The target is a DUF6292 domain-containing protein from Pseudonocardiaceae.

Target sequence: MIDDLRDYLAAVSAQVGVGLESCCWGSEAPAWAYVALDWRLSGRDVALLWDAGSGWSIATEPDMGRDLDVVARLDGEVSPPPAAVADFVAALRSDASPEATTAA

Starting nanobody, numbered sequentially along the chain: QVQLVESGGGLVQPGGSLRLSCAASGFTISDYWMTWVRQAPGKGPEWIAVIENDRPENRTDSTKGRFTISRDNAKNTLYLQMTSLKPEDTALYYCAKFEAEDGLRIYRGPGTQVTVSS

Predicted complex (target, then binder):
Amino acid sequence: MIDDLRDYLAAVSAQVGVGLESCCWGSEAPAWAYVALDWRLSGRDVALLWDAGSGWSIATEPDMGRDLDVVARLDGEVSPPPAAVADFVAALRSDASPEATTAA
Amino acid sequence: QVQLVESGGGLVQPGGSLRLSCAASGFTISDYWMTWVRQAPGKGPEWIAVIENDRPENRTDSTKGRFTISRDNAKNTLYLQMTSLKPEDTALYYCAKFEAEDGLRIYRGPGTQVTVSS
């Protein structure tokens, strides 16, 4: 059962276009995971966050060493199939694409 | 206020050793998952090791057996003992705190540079 988190993250990370090298996780209660994605949103790096209580969310990294900003949460199962997580990421990426040129 | 400050980096020859330190303030490190991560120029982050409840785990095969994460709870300080250093270990090294009680949060320090060169 403990090995299942690593295998789950391997599958999720592959579906979103990265791999386990982009993941960090802890399998003790509460279990958690961080997946660094390879694209940017509004000029910021994007990550998937997971924990056993809240499930998946997407966040942006404003600067190195700063708090993450959660921008969306996946409703439903805490540990959905990897393809559902990939669909969640793709939906946010599609919705966010129209904002291209907001000046400061 | 959570703060993490890394130190102990520098220039070292191949085969050498370094110990990195991460001084933590604003929280008690023994209450959280603590990690070391490195990032070389032009590459994604690579998660080296994690520690919780004094149980270290290596997460990167290329450093397994050479790098050891540990902590001193009385000093609220995290360590990375590095041995048998290779040029490919050259990177900016960060410590990070993971907090999972109310959604996952991560805090990172500014990092300390390690350069392994002849």

All structures and binding outcomes here are computed predictions, not measurements.

Q: Is F98H predicted to make the nanobody a weaker binder?

A: No, predicted binding is about the same, and the starting design remains our reference. In the binder's CDR3 loop, Phe98 rests against target Cys24, Trp32 and Tyr34. The smaller, more polar histidine keeps only Trp32. New contacts from framework Glu46 and Trp47 to target Glu21 may compensate.

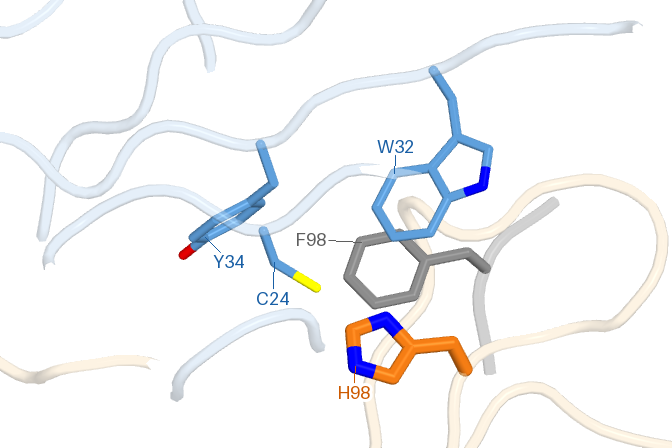
F98H beside Cys24, Trp32 and Tyr34, with the old side chain gray, the new one orange and target residues blue. Dashes in these pictures mark polar contacts in a single prediction; the discussion ignores those that don't recur across predictions.

Q: How does I106D compare with the reference?

A: It probably underperforms. Ile106 in CDR3 lies against target Tyr34 and Leu68. Aspartate puts a charge beside these largely nonpolar side chains, which is plausibly costly, although the model cannot place this variant reliably.

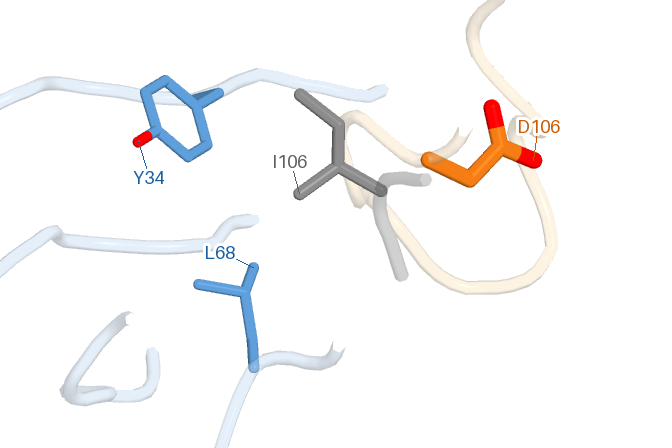
I106D near target Tyr34 and Leu68.

Q: Is R105P expected to enhance or reduce affinity?

A: It is expected to reduce it. Arg105 in CDR3 only grazes target Asp67, so there is little direct contact to lose. Proline restricts the backbone and might disturb the binder's neighboring Leu104 and Ile106, but the variant's binding geometry is too uncertain to confirm this.

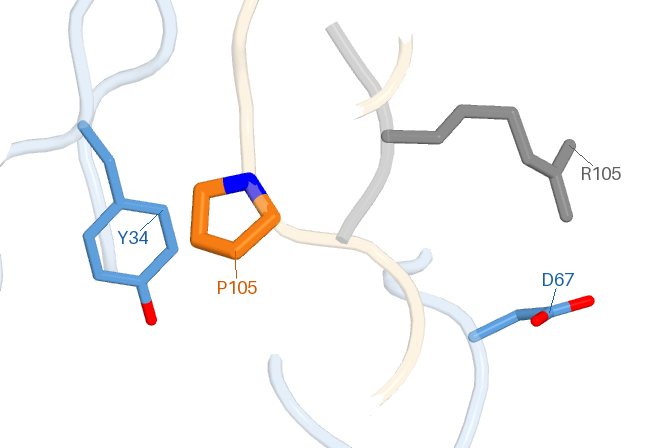
R105P laid onto the reference pose, with target Tyr34 and Asp67.

Q: In the model, does W33F tighten or loosen the complex?

A: It tightens the modelled complex, and this variant becomes the reference. Trp33 in CDR1 touches target Gly26, Glu28 and Trp32. Phenylalanine gives up Glu28 and adds Cys24 and Trp25, suggesting that the smaller ring fits better along this target strand. Binder Glu52 also gains a hydrogen bond to the backbone of target Glu28.

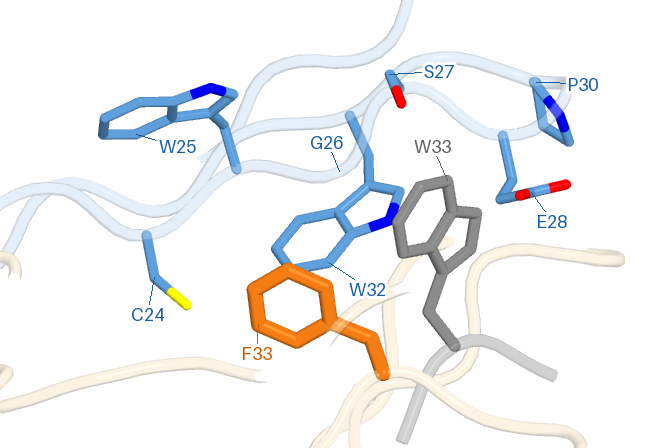
W33F among target Cys24, Trp25, Gly26, Glu28 and Trp32.

Q: Should we expect the F98L variant to keep, gain or lose binding?

A: It is predicted to lose some binding. Leucine retains target Trp32 but drops the contacts that phenylalanine makes with Cys24 and Tyr34. Histidine loses the same contacts in the starting design without a penalty, so a flat ring may matter more here than hydrophobicity alone.

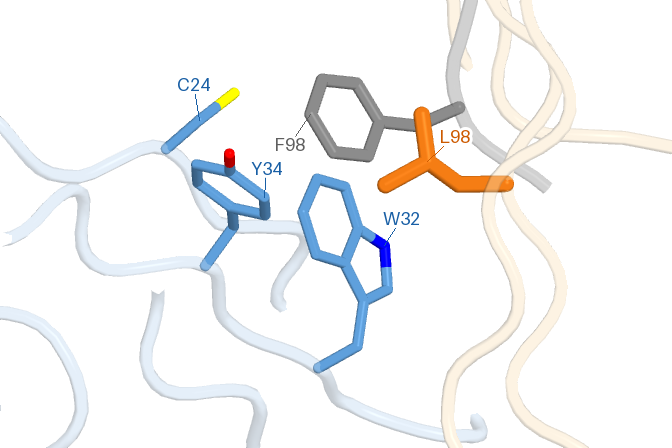
F98L facing target Cys24, Trp32 and Tyr34.

Q: Does L104F weaken predicted binding?

A: Yes, it comes out weaker. Leu104 in CDR3 nestles among target Trp32, Tyr34 and Leu49. Phenylalanine trades Tyr34 for Leu68, while binder Ile106 picks up target Tyr34. The contacts give no clear explanation, though the rigid ring may fit less comfortably than branched leucine.

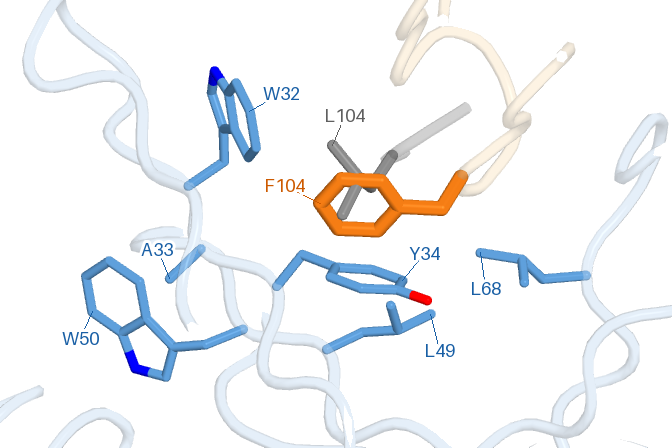
L104F amid target Trp32, Tyr34, Leu49 and Leu68.

Q: How do F33H and L104F together compare with the reference?

A: They probably underperform it. Binder His33 forms a hydrogen bond with target Trp32 but abandons phenylalanine's contacts with Cys24, Trp25 and Gly26. Binder Phe104 again misses target Tyr34. Since L104F is unfavorable alone, we cannot say how much the histidine contributes.

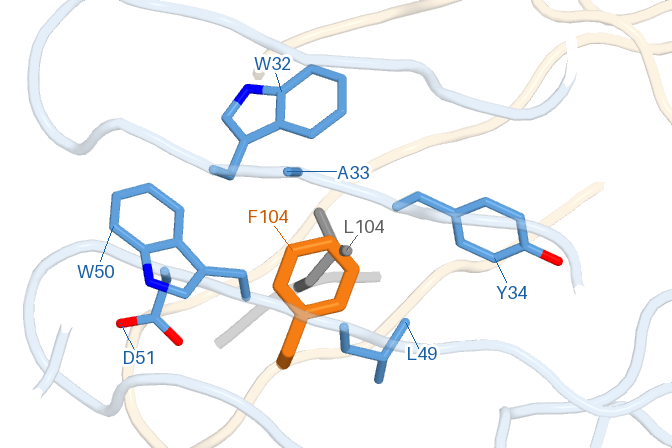
L104F in the double variant, with target Trp32, Tyr34 and Leu49.

Q: Is the pair F98W and A100I expected to enhance or reduce affinity?

A: It is expected to enhance it, and both changes join Phe33 in the reference. These CDR3 positions keep their partners: target Cys24, Trp32 and Tyr34 for position 98, and Trp32 for position 100. Larger side chains may cover that surface more fully, but this variant alone cannot divide the credit.

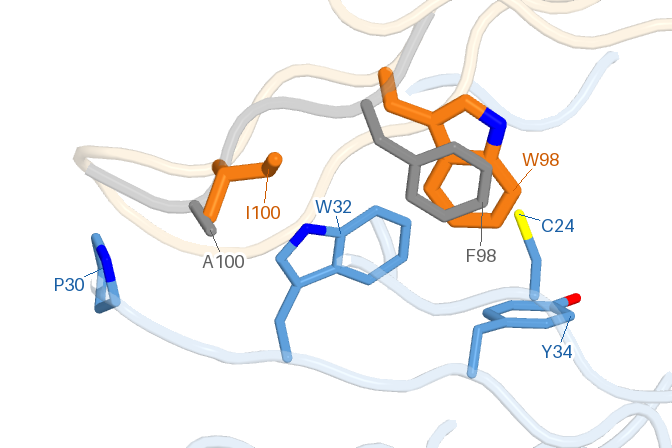
F98W and A100I against target Cys24, Pro30, Trp32 and Tyr34.

Q: Do R59V and Y107V together tighten or loosen the modelled complex?

A: They loosen it greatly. Arg59 in CDR2 lies against target Trp25 and donates a hydrogen bond to its backbone, whereas valine can only touch it. In CDR3, Val107 loses tyrosine's contact with target Arg66, and the backbone hydrogen bond from binder Ile106 to that arginine disappears too. Either change could be responsible, or both.

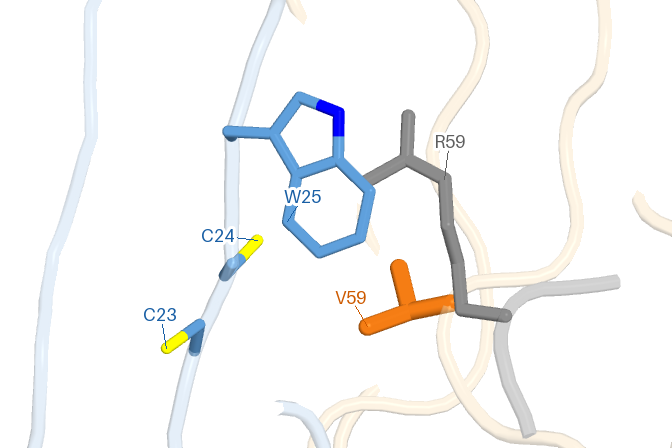
R59V beside target Cys23, Cys24 and Trp25.

Q: Would you expect a variant with F33M and Y107W to keep, gain or lose binding?

A: It is predicted to lose binding. Binder Phe33 reaches target Cys24, Trp25 and Trp32, while flexible methionine holds only Trp32. Binder Trp107 leaves target Arg66 and merely brushes Gly65. Both positions lose packing, so neither can be singled out.

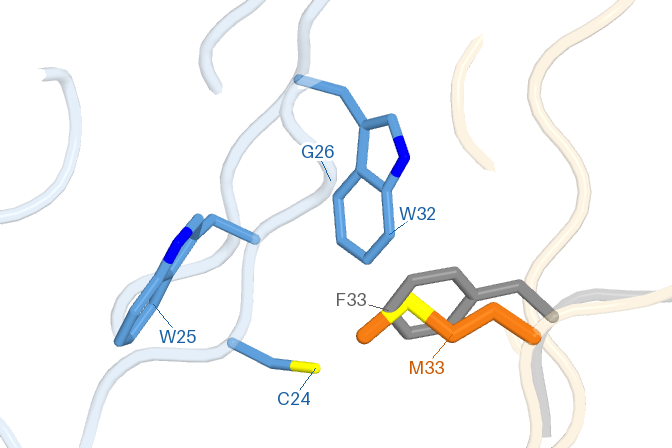
F33M with target Cys24, Trp25, Gly26 and Trp32.

Q: Does R59I make the nanobody a weaker binder in the model?

A: Yes, it is predicted to be weaker. Isoleucine keeps target Trp25 and adds Cys24, but its side chain cannot make arginine's hydrogen bond to the Trp25 backbone. Although other contacts shift too, extra nonpolar contact seems a poor substitute for that bond.

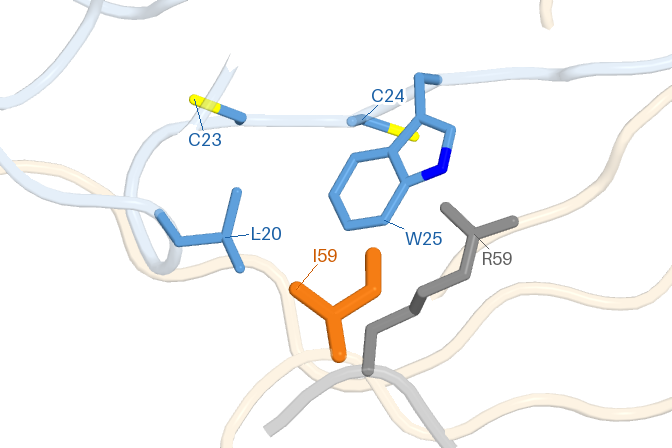
R59I near target Leu20, Cys23, Cys24 and Trp25.

Q: How does W98F fare against the reference?

A: It probably matches it, and Trp98 stays in the binder. Either ring reaches target Cys24, Trp32 and Tyr34. Because this variant retains Ile100 and does about as well, A100I appears to supply much of the earlier paired gain.

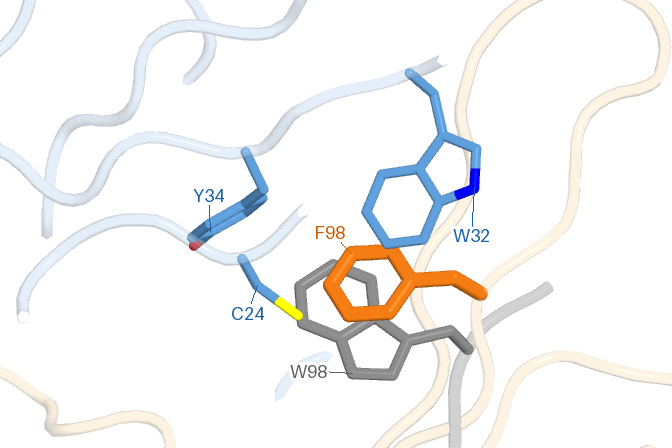
W98F against target Cys24, Trp32 and Tyr34.

Q: Is I106Y expected to enhance or reduce affinity?

A: It is expected to enhance it greatly, and the variant becomes the reference. Before the change, binder Ile106 makes backbone hydrogen bonds with the target loop at Gly65 and Arg66. Tyrosine instead lays its ring against target Tyr34 and forms a hydrogen bond with Glu61. A ring tipped with a hydroxyl seems well suited to a spot where an aromatic surface adjoins a carboxylate.

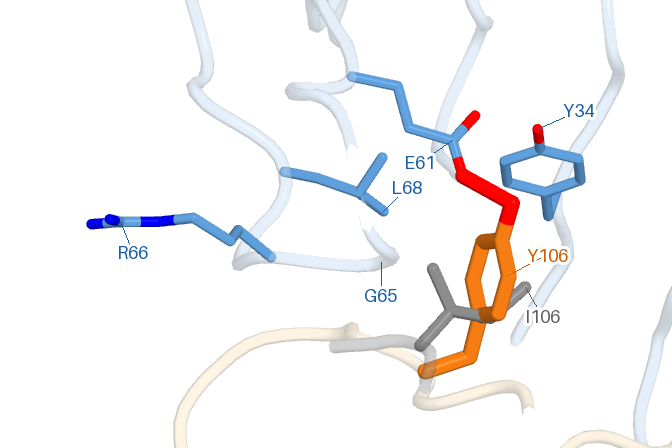
I106Y among target Tyr34, Glu61, Gly65, Arg66 and Leu68.

Q: With Tyr106 in the binder, does W98F tighten or loosen the modelled complex?

A: It loosens it. Phenylalanine still touches target Cys24, Trp32 and Tyr34, but the hydrogen bond from binder Tyr106 to target Glu61 is lost, as is the salt bridge from binder Arg55 to target Glu28. The larger ring may support a pose that allows both. A change that is neutral in one background can thus be costly in another.

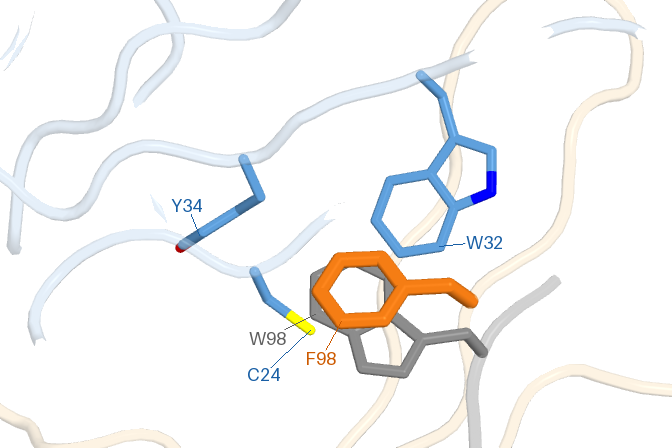
W98F in the Tyr106 background, with target Cys24, Trp32 and Tyr34.

Q: Is the W98M variant expected to keep, gain or lose binding?

A: A large loss is predicted. Methionine retains target Trp32 and Tyr34 but misses Cys24, and binder Glu46 parts from target Glu21. These modest differences hardly explain the size of the drop, though a thin, flexible chain may be a poor replacement for a broad ring.

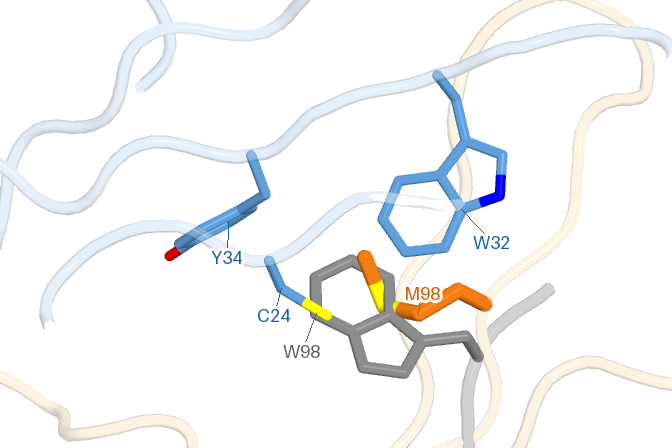
W98M beside target Cys24, Trp32 and Tyr34.

Q: Does W98D weaken predicted binding?

A: Yes, by a wide margin, and the model finds no dependable arrangement for the complex. Aspartate removes the ring that covers target Cys24, Trp32 and Tyr34. Burying its charge there would presumably mean shedding water with little in return.

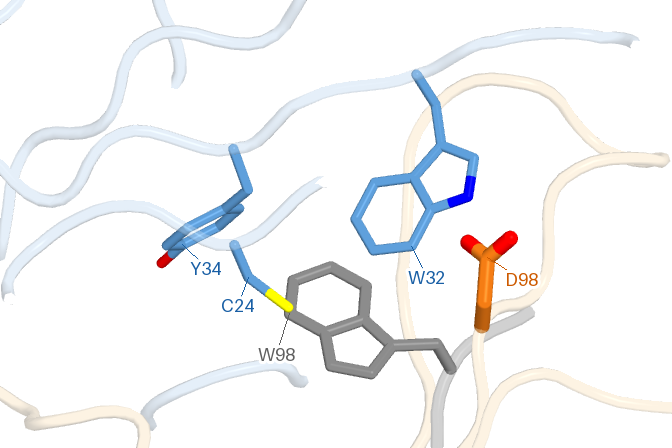
W98D near target Cys24, Trp32 and Tyr34.

Q: How does I100V measure up to the reference?

A: It probably matches it, and the binder keeps Ile100. Both side chains lean on target Trp32. Valine is one carbon smaller but similarly branched and nonpolar, which appears to be enough.

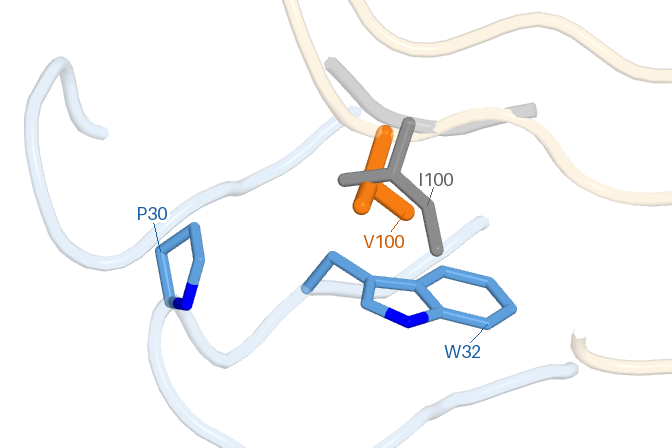
I100V next to target Pro30 and Trp32.

Q: Is R59L expected to enhance or reduce affinity?

A: It is expected to reduce it. Like isoleucine, leucine touches target Cys24 and Trp25 but forfeits the hydrogen bond to the Trp25 backbone. Even a new salt bridge from binder Asp61 to target Arg6 does not make up the difference, which again suggests that arginine's bond matters.

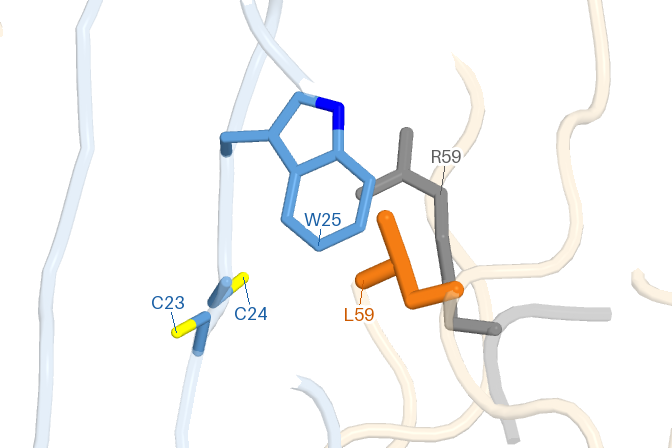
R59L alongside target Cys23, Cys24 and Trp25.

Q: In the model, does W98I tighten or loosen the complex?

A: It loosens the modelled complex greatly. Isoleucine reaches only target Trp32, giving up tryptophan's contacts with Cys24 and Tyr34. The branched shape that serves at binder position 100 apparently cannot stand in for a ring at 98.

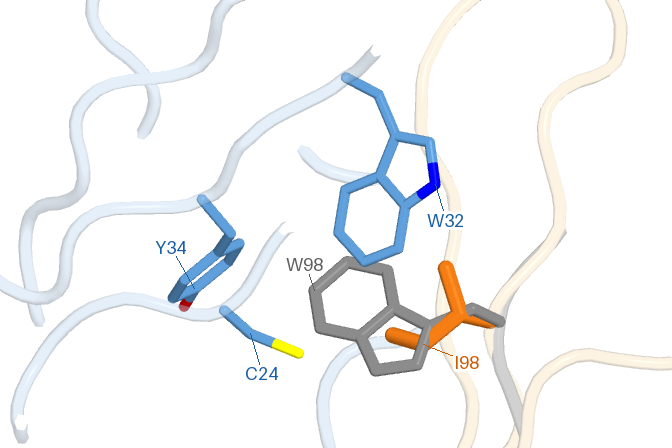
W98I facing target Cys24, Trp32 and Tyr34.

The best design of the series carries W33F, F98W, A100I and I106Y. It is predicted to bind far better than the start, and its interface is modelled with confidence.

Final sequence: QVQLVESGGGLVQPGGSLRLSCAASGFTISDYFMTWVRQAPGKGPEWIAVIENDRPENRTDSTKGRFTISRDNAKNTLYLQMTSLKPEDTALYYCAKWEIEDGLRYYRGPGTQVTVSS

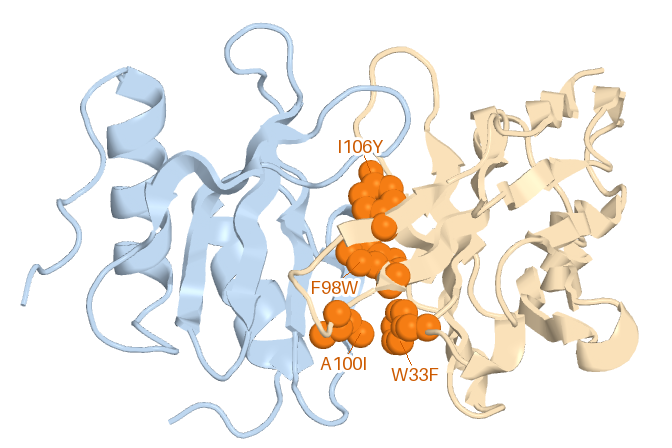
The final complex, with the target pale blue, the binder pale orange and side chains that differ from the start as orange spheres.

What, then, does this target want from a binder? The predictions favor well-fitted rings over the strand surface formed by its Cys24, Trp32 and Tyr34. On the binder, that means phenylalanine at 33, tryptophan at 98 and, for the largest gain, tyrosine at 106, which also forms a hydrogen bond with target Glu61. Smaller rings are tolerated at 98 in earlier backgrounds, but tryptophan beats phenylalanine once Tyr106 is present.

Around those rings, the predictions favor isoleucine or valine at binder position 100, leucine at 104, and arginine at 59 to bond with the backbone of target Trp25. Framework Pro45, Glu46 and Trp47 also meet the target, and CDR2 Asn53 and Arg55 engage its Glu28, though no variant tests them. The predictions argue against nonaromatic side chains at 98, aspartate at 106, proline at 105, phenylalanine at 104 and purely aliphatic replacements for Arg59.